Student: What surface does this minibinder cover on its target, a glyoxalase family protein from Lactobacillales?

Target: MLNKEVGIMLYVDDVDSERDFWQTIGCKIESETETMGYPSFNMRPTADSSALFTVYAKDFIRQVSPEVVDNQPSLLFESEELLMLHAKISAVTDKVSPIQTEPFPSFNFASPSGHYYVVKGV

Starting binder: SIERNFKTLLEVLDEEGKPSGDPVYQRVEALLREVEEGDEEAKRRARDELRALRDSPEFREFLRRLR

Predicted structure:
Amino acid sequence: MLNKEVGIMLYVDDVDSERDFWQTIGCKIESETETMGYPSFNMRPTADSSALFTVYAKDFIRQVSPEVVDNQPSLLFESEELLMLHAKISAVTDKVSPIQTEPFPSFNFASPSGHYYVVKGV
Amino acid sequence: SIERNFKTLLEVLDEEGKPSGDPVYQRVEALLREVEEGDEEAKRRARDELRALRDSPEFREFLRRLR
Repeated sequence: MLNKEVGIMLYVDDVDSERDFWQTIGCKIESETETMGYPSFNMRPTADSSALFTVYAKDFIRQVSPEVVDNQPSLLFESEELLMLHAKISAVTDKVSPIQTEPFPSFNFASPSGHYYVVKGV
Repeated sequence: SIERNFKTLLEVLDEEGKPSGDPVYQRVEALLREVEEGDEEAKRRARDELRALRDSPEFREFLRRLR
């Protein structure tokens, strides 16, 4: 039986820029480490989330697991403060959509990696 | 536009009752005023300062404090 903890791996070109972005918008950075000279970090959307994200440099993944380097999960985050989160993200990047109401209140944005994510209002 | 994004940020902060006494809030407010009311040189300078502020560590720290 699977446990409730889920690990999500993200692969990006610039780990430091990615960390600064996610920390700025409210994610909890739990650890920062280095493997074979490549930086990586762990984060959670909130301190008590069961979803643990590990962000790796693509150059590291090209070396040790090249077959997965272009993998990208489709992720849906939730927020109880959709307007505030949208305003904060819009203040630091142009890669953010307007808030939509259909099928549910939501917007999408790209991190410095160029990968897009969705936020659903709850 | 950068001034629209900053203006929206301040409006949401005001609606949420967040304190407007923070030096970063006041800096953004002053720059937005110059964009609206300044001569063309002042407007250009204010937009450049808003861009620099957006990329600054102090602005990132301000956003982190808002939670």

Tutor: Mainly a helix bearing target Met84, Ala87, Lys88, Ser90, Ala91 and Val92, flanked by Asp94 in a loop and by Gln23 and Thr24 on another helix. All structures and binding outcomes here are computed predictions, not measurements.

Student: The first candidate has binder replacements p.Val12Gln, p.Leu66Tyr and p.Arg67Gln. Val12, in helix 1, rests on target Met84 and Ala87; the other two, in the tail, graze Lys88. Stronger or weaker?

Tutor: Predicted weaker. Gln12 trades target Ala87 for Leu83, and although both tail residues gain hydrogen bonds, binder Leu63 loses one. Polar glutamine may suit this nonpolar patch poorly.

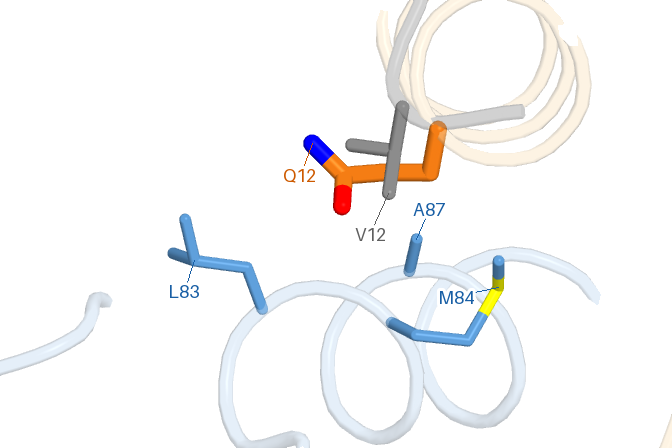
Binder p.Val12Gln beside target Leu83, Met84 and Ala87, with the old side chain gray, the new orange and the target's residues blue. Only one of the repeated predictions is pictured each time, with dashes for its possible hydrogen bonds; a bond that most other predictions lack is treated as absent in the text.

Student: Binder Asn5 hydrogen-bonds to target Ser90's backbone, Val12 covers Ala87, and Arg60, in helix 4, meets Thr24. Would p.Asn5His, p.Val12Phe and p.Arg60Tyr destabilise the complex?

Tutor: Yes, severely, in the prediction. No reliable arrangement emerges; three new rings may crowd the interface.

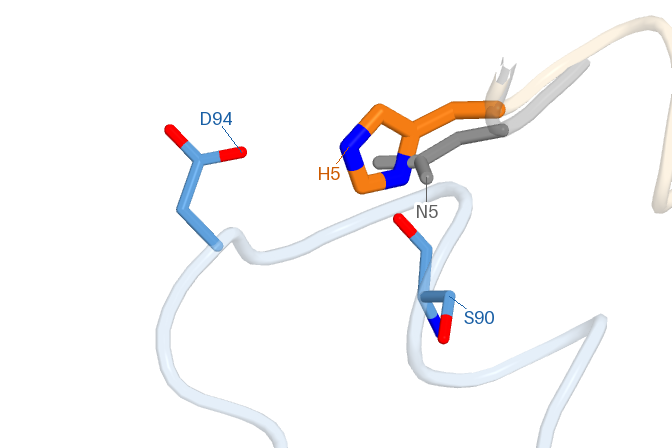
Binder p.Asn5His, overlaid on the earlier pose, near target Ser90 and Asp94.

Student: Do p.Asn5Asp, p.Glu16Val and p.Leu63Ser change the hold? The original residues touch target Ser90, Met84 and Thr24, respectively.

Tutor: The modelled hold is far poorer, with no dependable placement. Serine may remove useful nonpolar bulk, and aspartate may repel target Asp94.

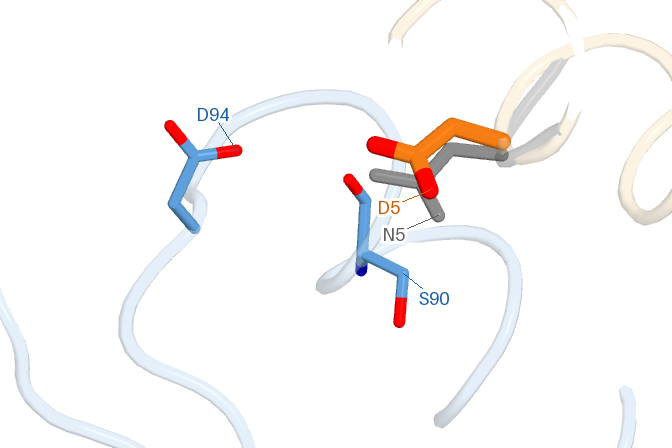
Binder p.Asn5Asp, overlaid on the earlier pose, near target Ser90 and Asp94.

Student: Is a candidate with p.Leu9Phe, p.Phe59His and p.Arg64Leu stronger or weaker? Leu9 contacts target Ala87, Phe59 covers Ala91 and Val92, and Arg64 meets Gln23 and Thr24.

Tutor: Weaker, by prediction. Phe9 adds target Ala91 and Leu64 keeps its partners, but His59 only skims its patch. That lost packing may outweigh the gain.

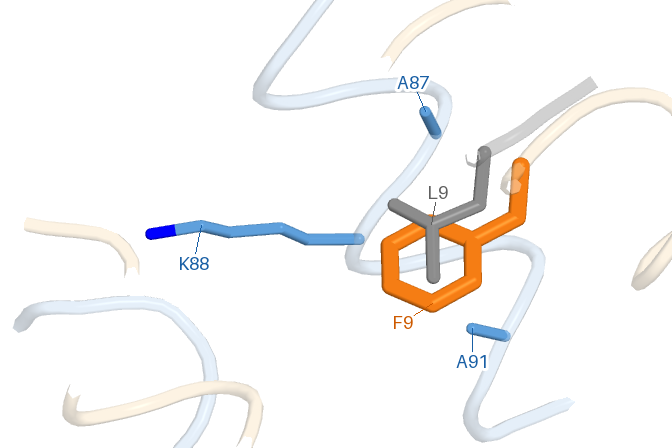
Binder p.Leu9Phe beside target Ala87, Lys88 and Ala91.

Student: Would p.Val12Leu, p.Leu63Ile and p.Arg67Tyr be destabilising? Val12 lies against target Met84, Leu63 against Thr24, and Arg67 brushes Gly26.

Tutor: Strong destabilisation is expected. The docking is uncertain, so contacts cannot explain why.

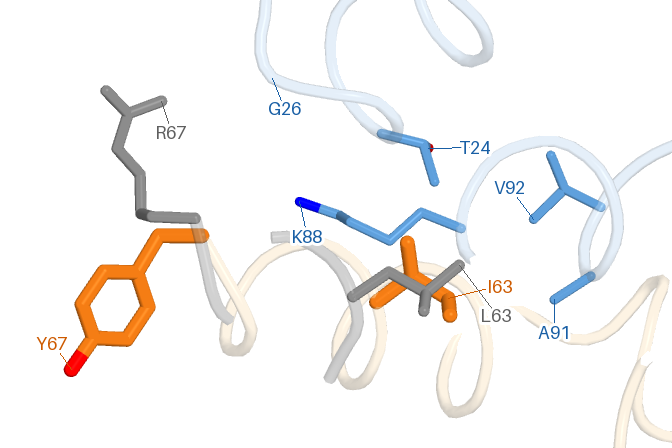
Binder p.Arg67Tyr and p.Leu63Ile near target Thr24, Gly26 and Lys88.

Student: Binder Leu63 and Arg64 share target Thr24, while Arg67 grazes Glu81. Does the grip change with p.Leu63Asp, p.Arg64Lys and p.Arg67Asp?

Tutor: It is predicted to loosen greatly, leaving no clear binding mode. Charge at the packing position 63 is a plausible cost.

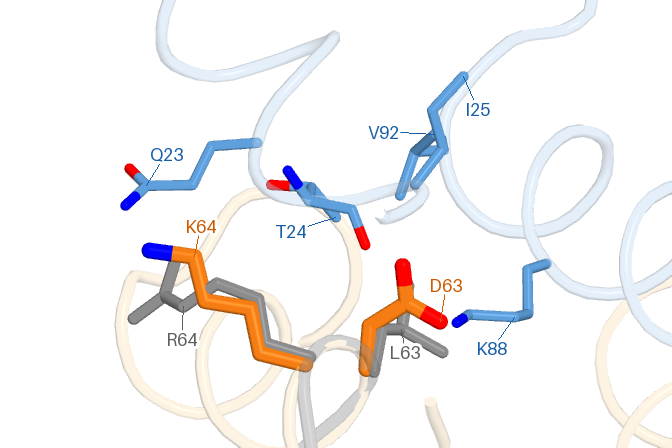
Binder p.Leu63Asp and p.Arg64Lys, overlaid on the earlier pose, near target Gln23, Thr24 and Lys88.

Student: Take p.Leu13Gly, p.Phe59Asn and p.Arg64Lys, at residues touching target Met84, Ala91 and Gln23, respectively. Stronger or weaker?

Tutor: Far weaker in the model, with no trustworthy geometry. Two large nonpolar side chains disappear, and glycine may loosen helix 1.

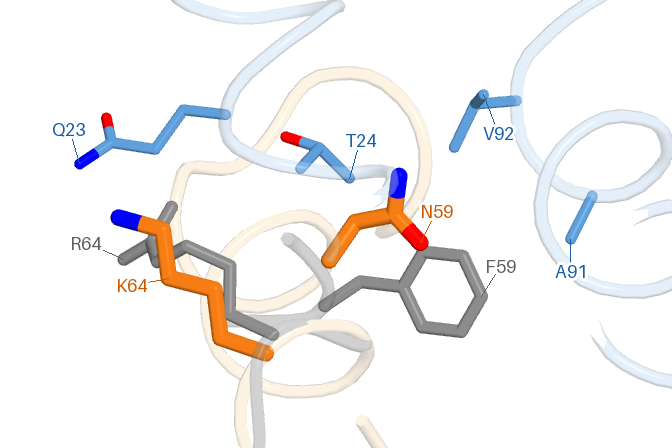
Binder p.Phe59Asn and p.Arg64Lys, overlaid on the earlier pose, near target Gln23, Thr24, Ala91 and Val92.

Student: Binder Arg54, in helix 3, forms a salt bridge with target Asp94; Leu63 meets Thr24 and Arg67 skims Lys88. Would p.Arg54Asp, p.Leu63Lys and p.Arg67Asp destabilise things?

Tutor: Yes, computed stability falls sharply, and the placement is unresolved. Swapping a salt bridge for like charges probably contributes.

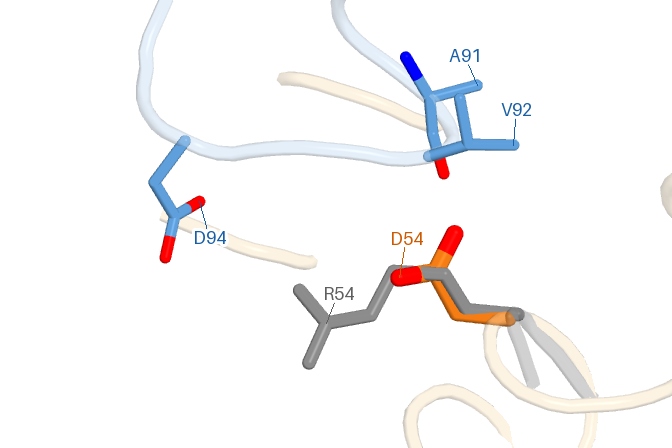
Binder p.Arg54Asp, overlaid on the earlier pose, near target Ala91, Val92 and Asp94.

Student: Binder loop residues Lys18 and Leu66 just reach target Met84 and Lys88. Is the hold different with p.Lys18Glu and p.Leu66Met?

Tutor: Not really, by prediction. Glu18 has no lasting contact, and Met66's backbone hydrogen bond to target Lys88 brings no evident net gain. The start remains the best design so far.

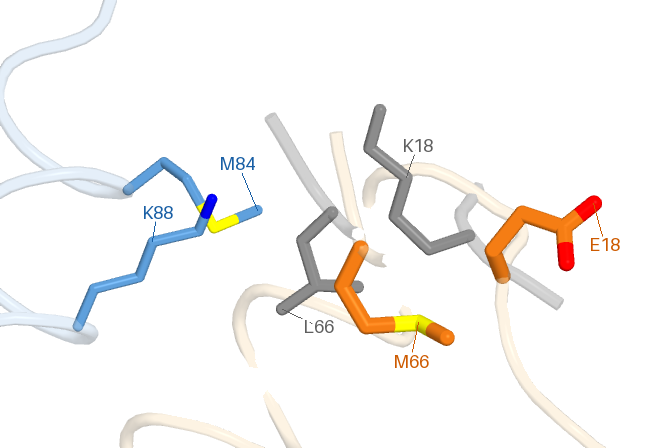
Binder p.Leu66Met and p.Lys18Glu near target Met84 and Lys88.

Student: What about p.Leu9Phe and p.Leu66Val, where the leucines rest on target Ala87 and graze Lys88? Stronger or weaker?

Tutor: Predicted weaker. The arrangement is too uncertain to supply a reason.

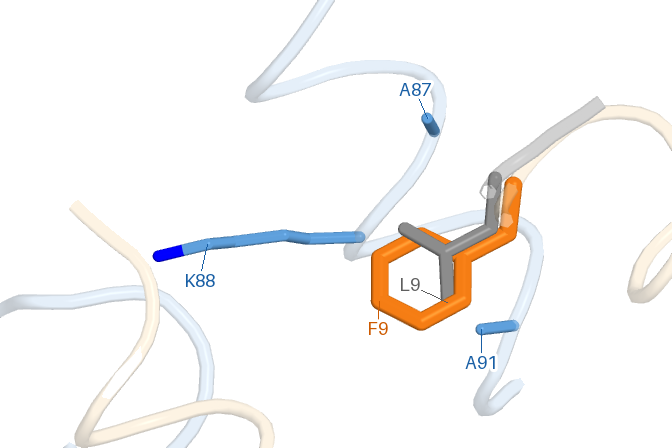
Binder p.Leu9Phe beside target Ala87, Lys88 and Ala91.

Student: Would p.Leu63Val with p.Leu66Val destabilise the complex? Those leucines lean on target Thr24 and brush Lys88, respectively.

Tutor: Yes, heavily, says the prediction, which finds no convincing fit. Shortening both may leave too little packing in this setting.

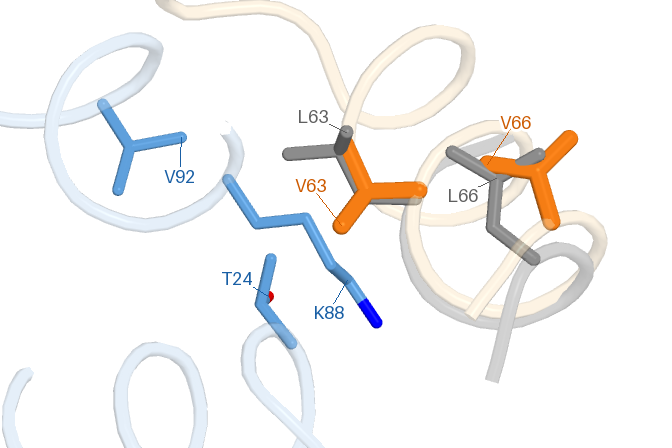
Binder p.Leu63Val and p.Leu66Val, overlaid on the earlier pose, near target Thr24, Lys88 and Val92.

Student: Binder Thr8 and Arg65 lack steady contacts, while Leu63 touches target Thr24 and hydrogen-bonds to Lys88. Do p.Thr8Ile, p.Leu63Val and p.Arg65Asn alter the hold?

Tutor: The predicted hold improves, making this the best design so far, and all three carry forward. Ile8 reaches target Ala87, Val63 fits against Thr24 and Lys88, and Asn65 stays unengaged. Binder Leu9 gains target Ala91, though Leu13 and Phe59 each lose some packing. The added nonpolar contact at 8 may help, but no replacement is isolated.

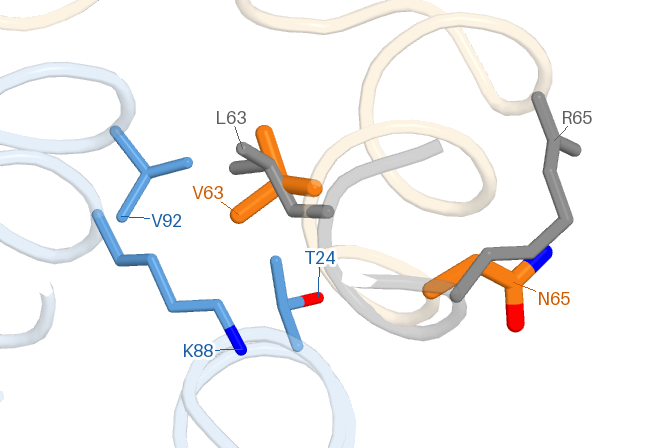
Binder p.Leu63Val and p.Arg65Asn near target Thr24, Lys88 and Val92.

Student: From there, are p.Ile8Met and p.Arg54Leu strengthening or weakening? Ile8 covers target Ala87, and Arg54 pairs with Asp94.

Tutor: Greatly weakening in the model, with no settled orientation. Leucine cannot form the salt bridge, which may be part of the cause.

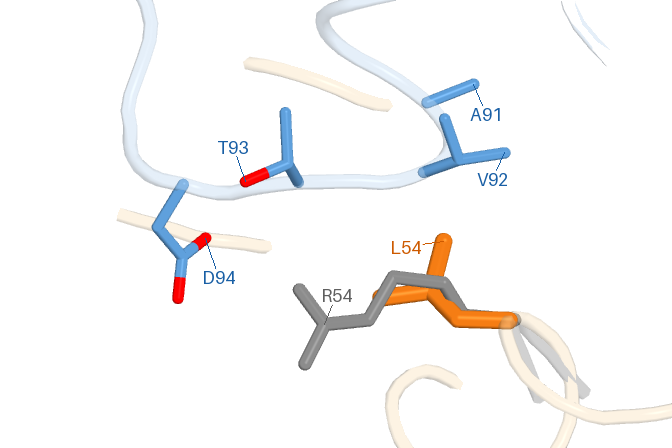
Binder p.Arg54Leu, overlaid on the earlier pose, near target Ala91, Val92 and Asp94.

Student: Binder Leu9 and Phe59 share target Ala91, and Arg64 meets Gln23. Would p.Leu9Met, p.Phe59Tyr and p.Arg64Tyr be destabilising?

Tutor: Markedly so, by prediction, and no contacts can be trusted. A hydroxyl at 59 may be unwelcome against a nonpolar surface.

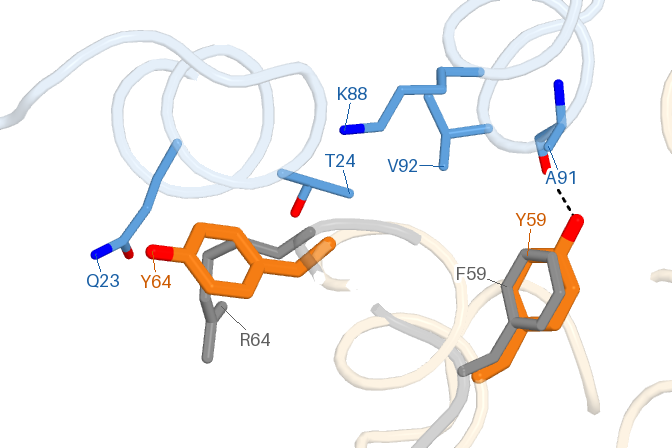
Binder p.Arg64Tyr and p.Phe59Tyr near target Gln23, Thr24, Ala91 and Val92.

Student: Does the grip change with p.Ile8Tyr, p.Arg60His and p.Val63Gln? Ile8 sits on target Ala87, and the other two on Thr24.

Tutor: It is expected to slip badly, with no reliable docking. Tyrosine may be too bulky, or glutamine too polar.

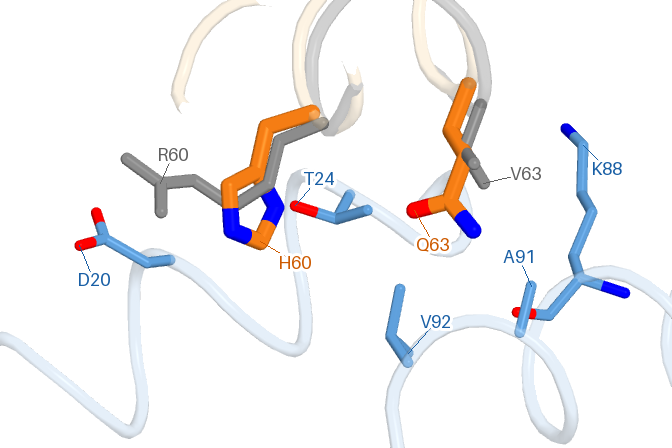
Binder p.Val63Gln and p.Arg60His, overlaid on the earlier pose, near target Thr24, Lys88 and Val92.

Student: Binder Leu9 now touches target Ala87 and Ala91, and Leu66 rests against and hydrogen-bonds to Lys88. Are p.Leu9Phe and p.Leu66Val stronger or weaker here?

Tutor: Predicted stronger, so both join the best design so far. Phe9 spans target Ala87, Lys88 and Ala91, and Val66 adds Met84. Binder Leu13 regains target Met84 and Arg60 hydrogen-bonds to Val92's backbone, while Asn5 loses its bond to Ser90. This pair fares worse on the starting binder, so the intervening replacements may let it seat differently.

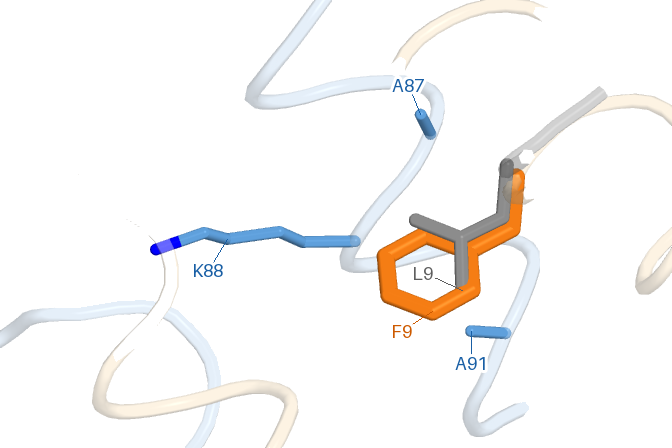
Binder p.Leu9Phe beside target Ala87, Lys88 and Ala91.

Student: Binder Glu16 touches target Met84, while Glu41 has no steady partner. Would p.Glu16Met and p.Glu41Gly destabilise the complex?

Tutor: Yes, modelled stability drops. Met16 keeps the contact, but binder Arg60 loses its hydrogen bond to target Val92. Glycine may unsettle helix 3.

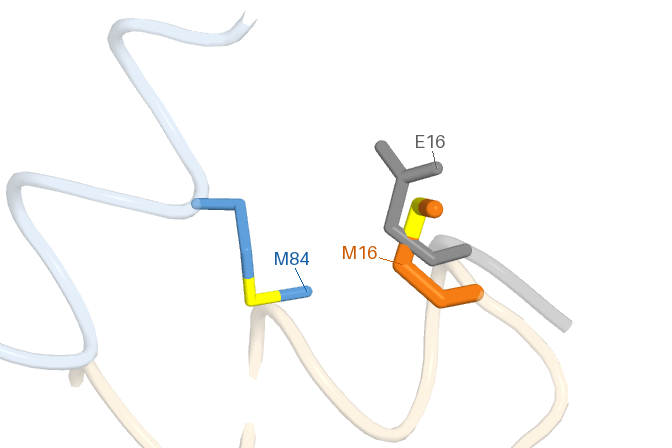
Binder p.Glu16Met beside target Met84.

Student: Which design is best overall?

Tutor: The one with p.Thr8Ile, p.Leu9Phe, p.Leu63Val, p.Arg65Asn and p.Leu66Val. It is predicted to bind far better than the start, with a confidently modelled interface.

Its sequence: SIERNFKIFLEVLDEEGKPSGDPVYQRVEALLREVEEGDEEAKRRARDELRALRDSPEFREFVRNVR

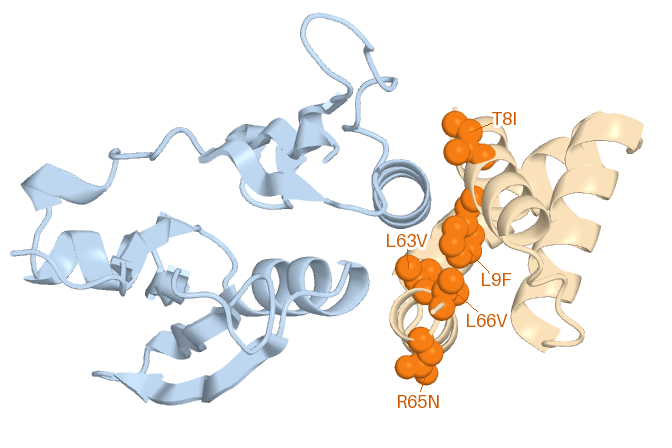
The whole final complex, with the target pale blue, the binder pale orange and side chains that differ from the start as orange spheres.

Student: What does this target want from a binder?

Tutor: The predictions favor nonpolar cover over target Met84, Ala87 and Ala91, supplied by binder Ile8, Phe9, Val12, Leu13 and Phe59. Compact Val63 and Val66 fit around target Lys88 and hydrogen-bond to it through their backbones, although they, like Phe9, succeed only in some combinations. At the edge, polar binder residues are favored: Arg54 for target Asp94, and Asn5 and Arg60 for the backbones of Thr93 and Val92.

The predictions disfavor candidates that put polar or charged side chains at binder positions 59 or 63, remove Arg54, or introduce glycine into helices. Because the replacements come in groups, each of these lessons is an inference.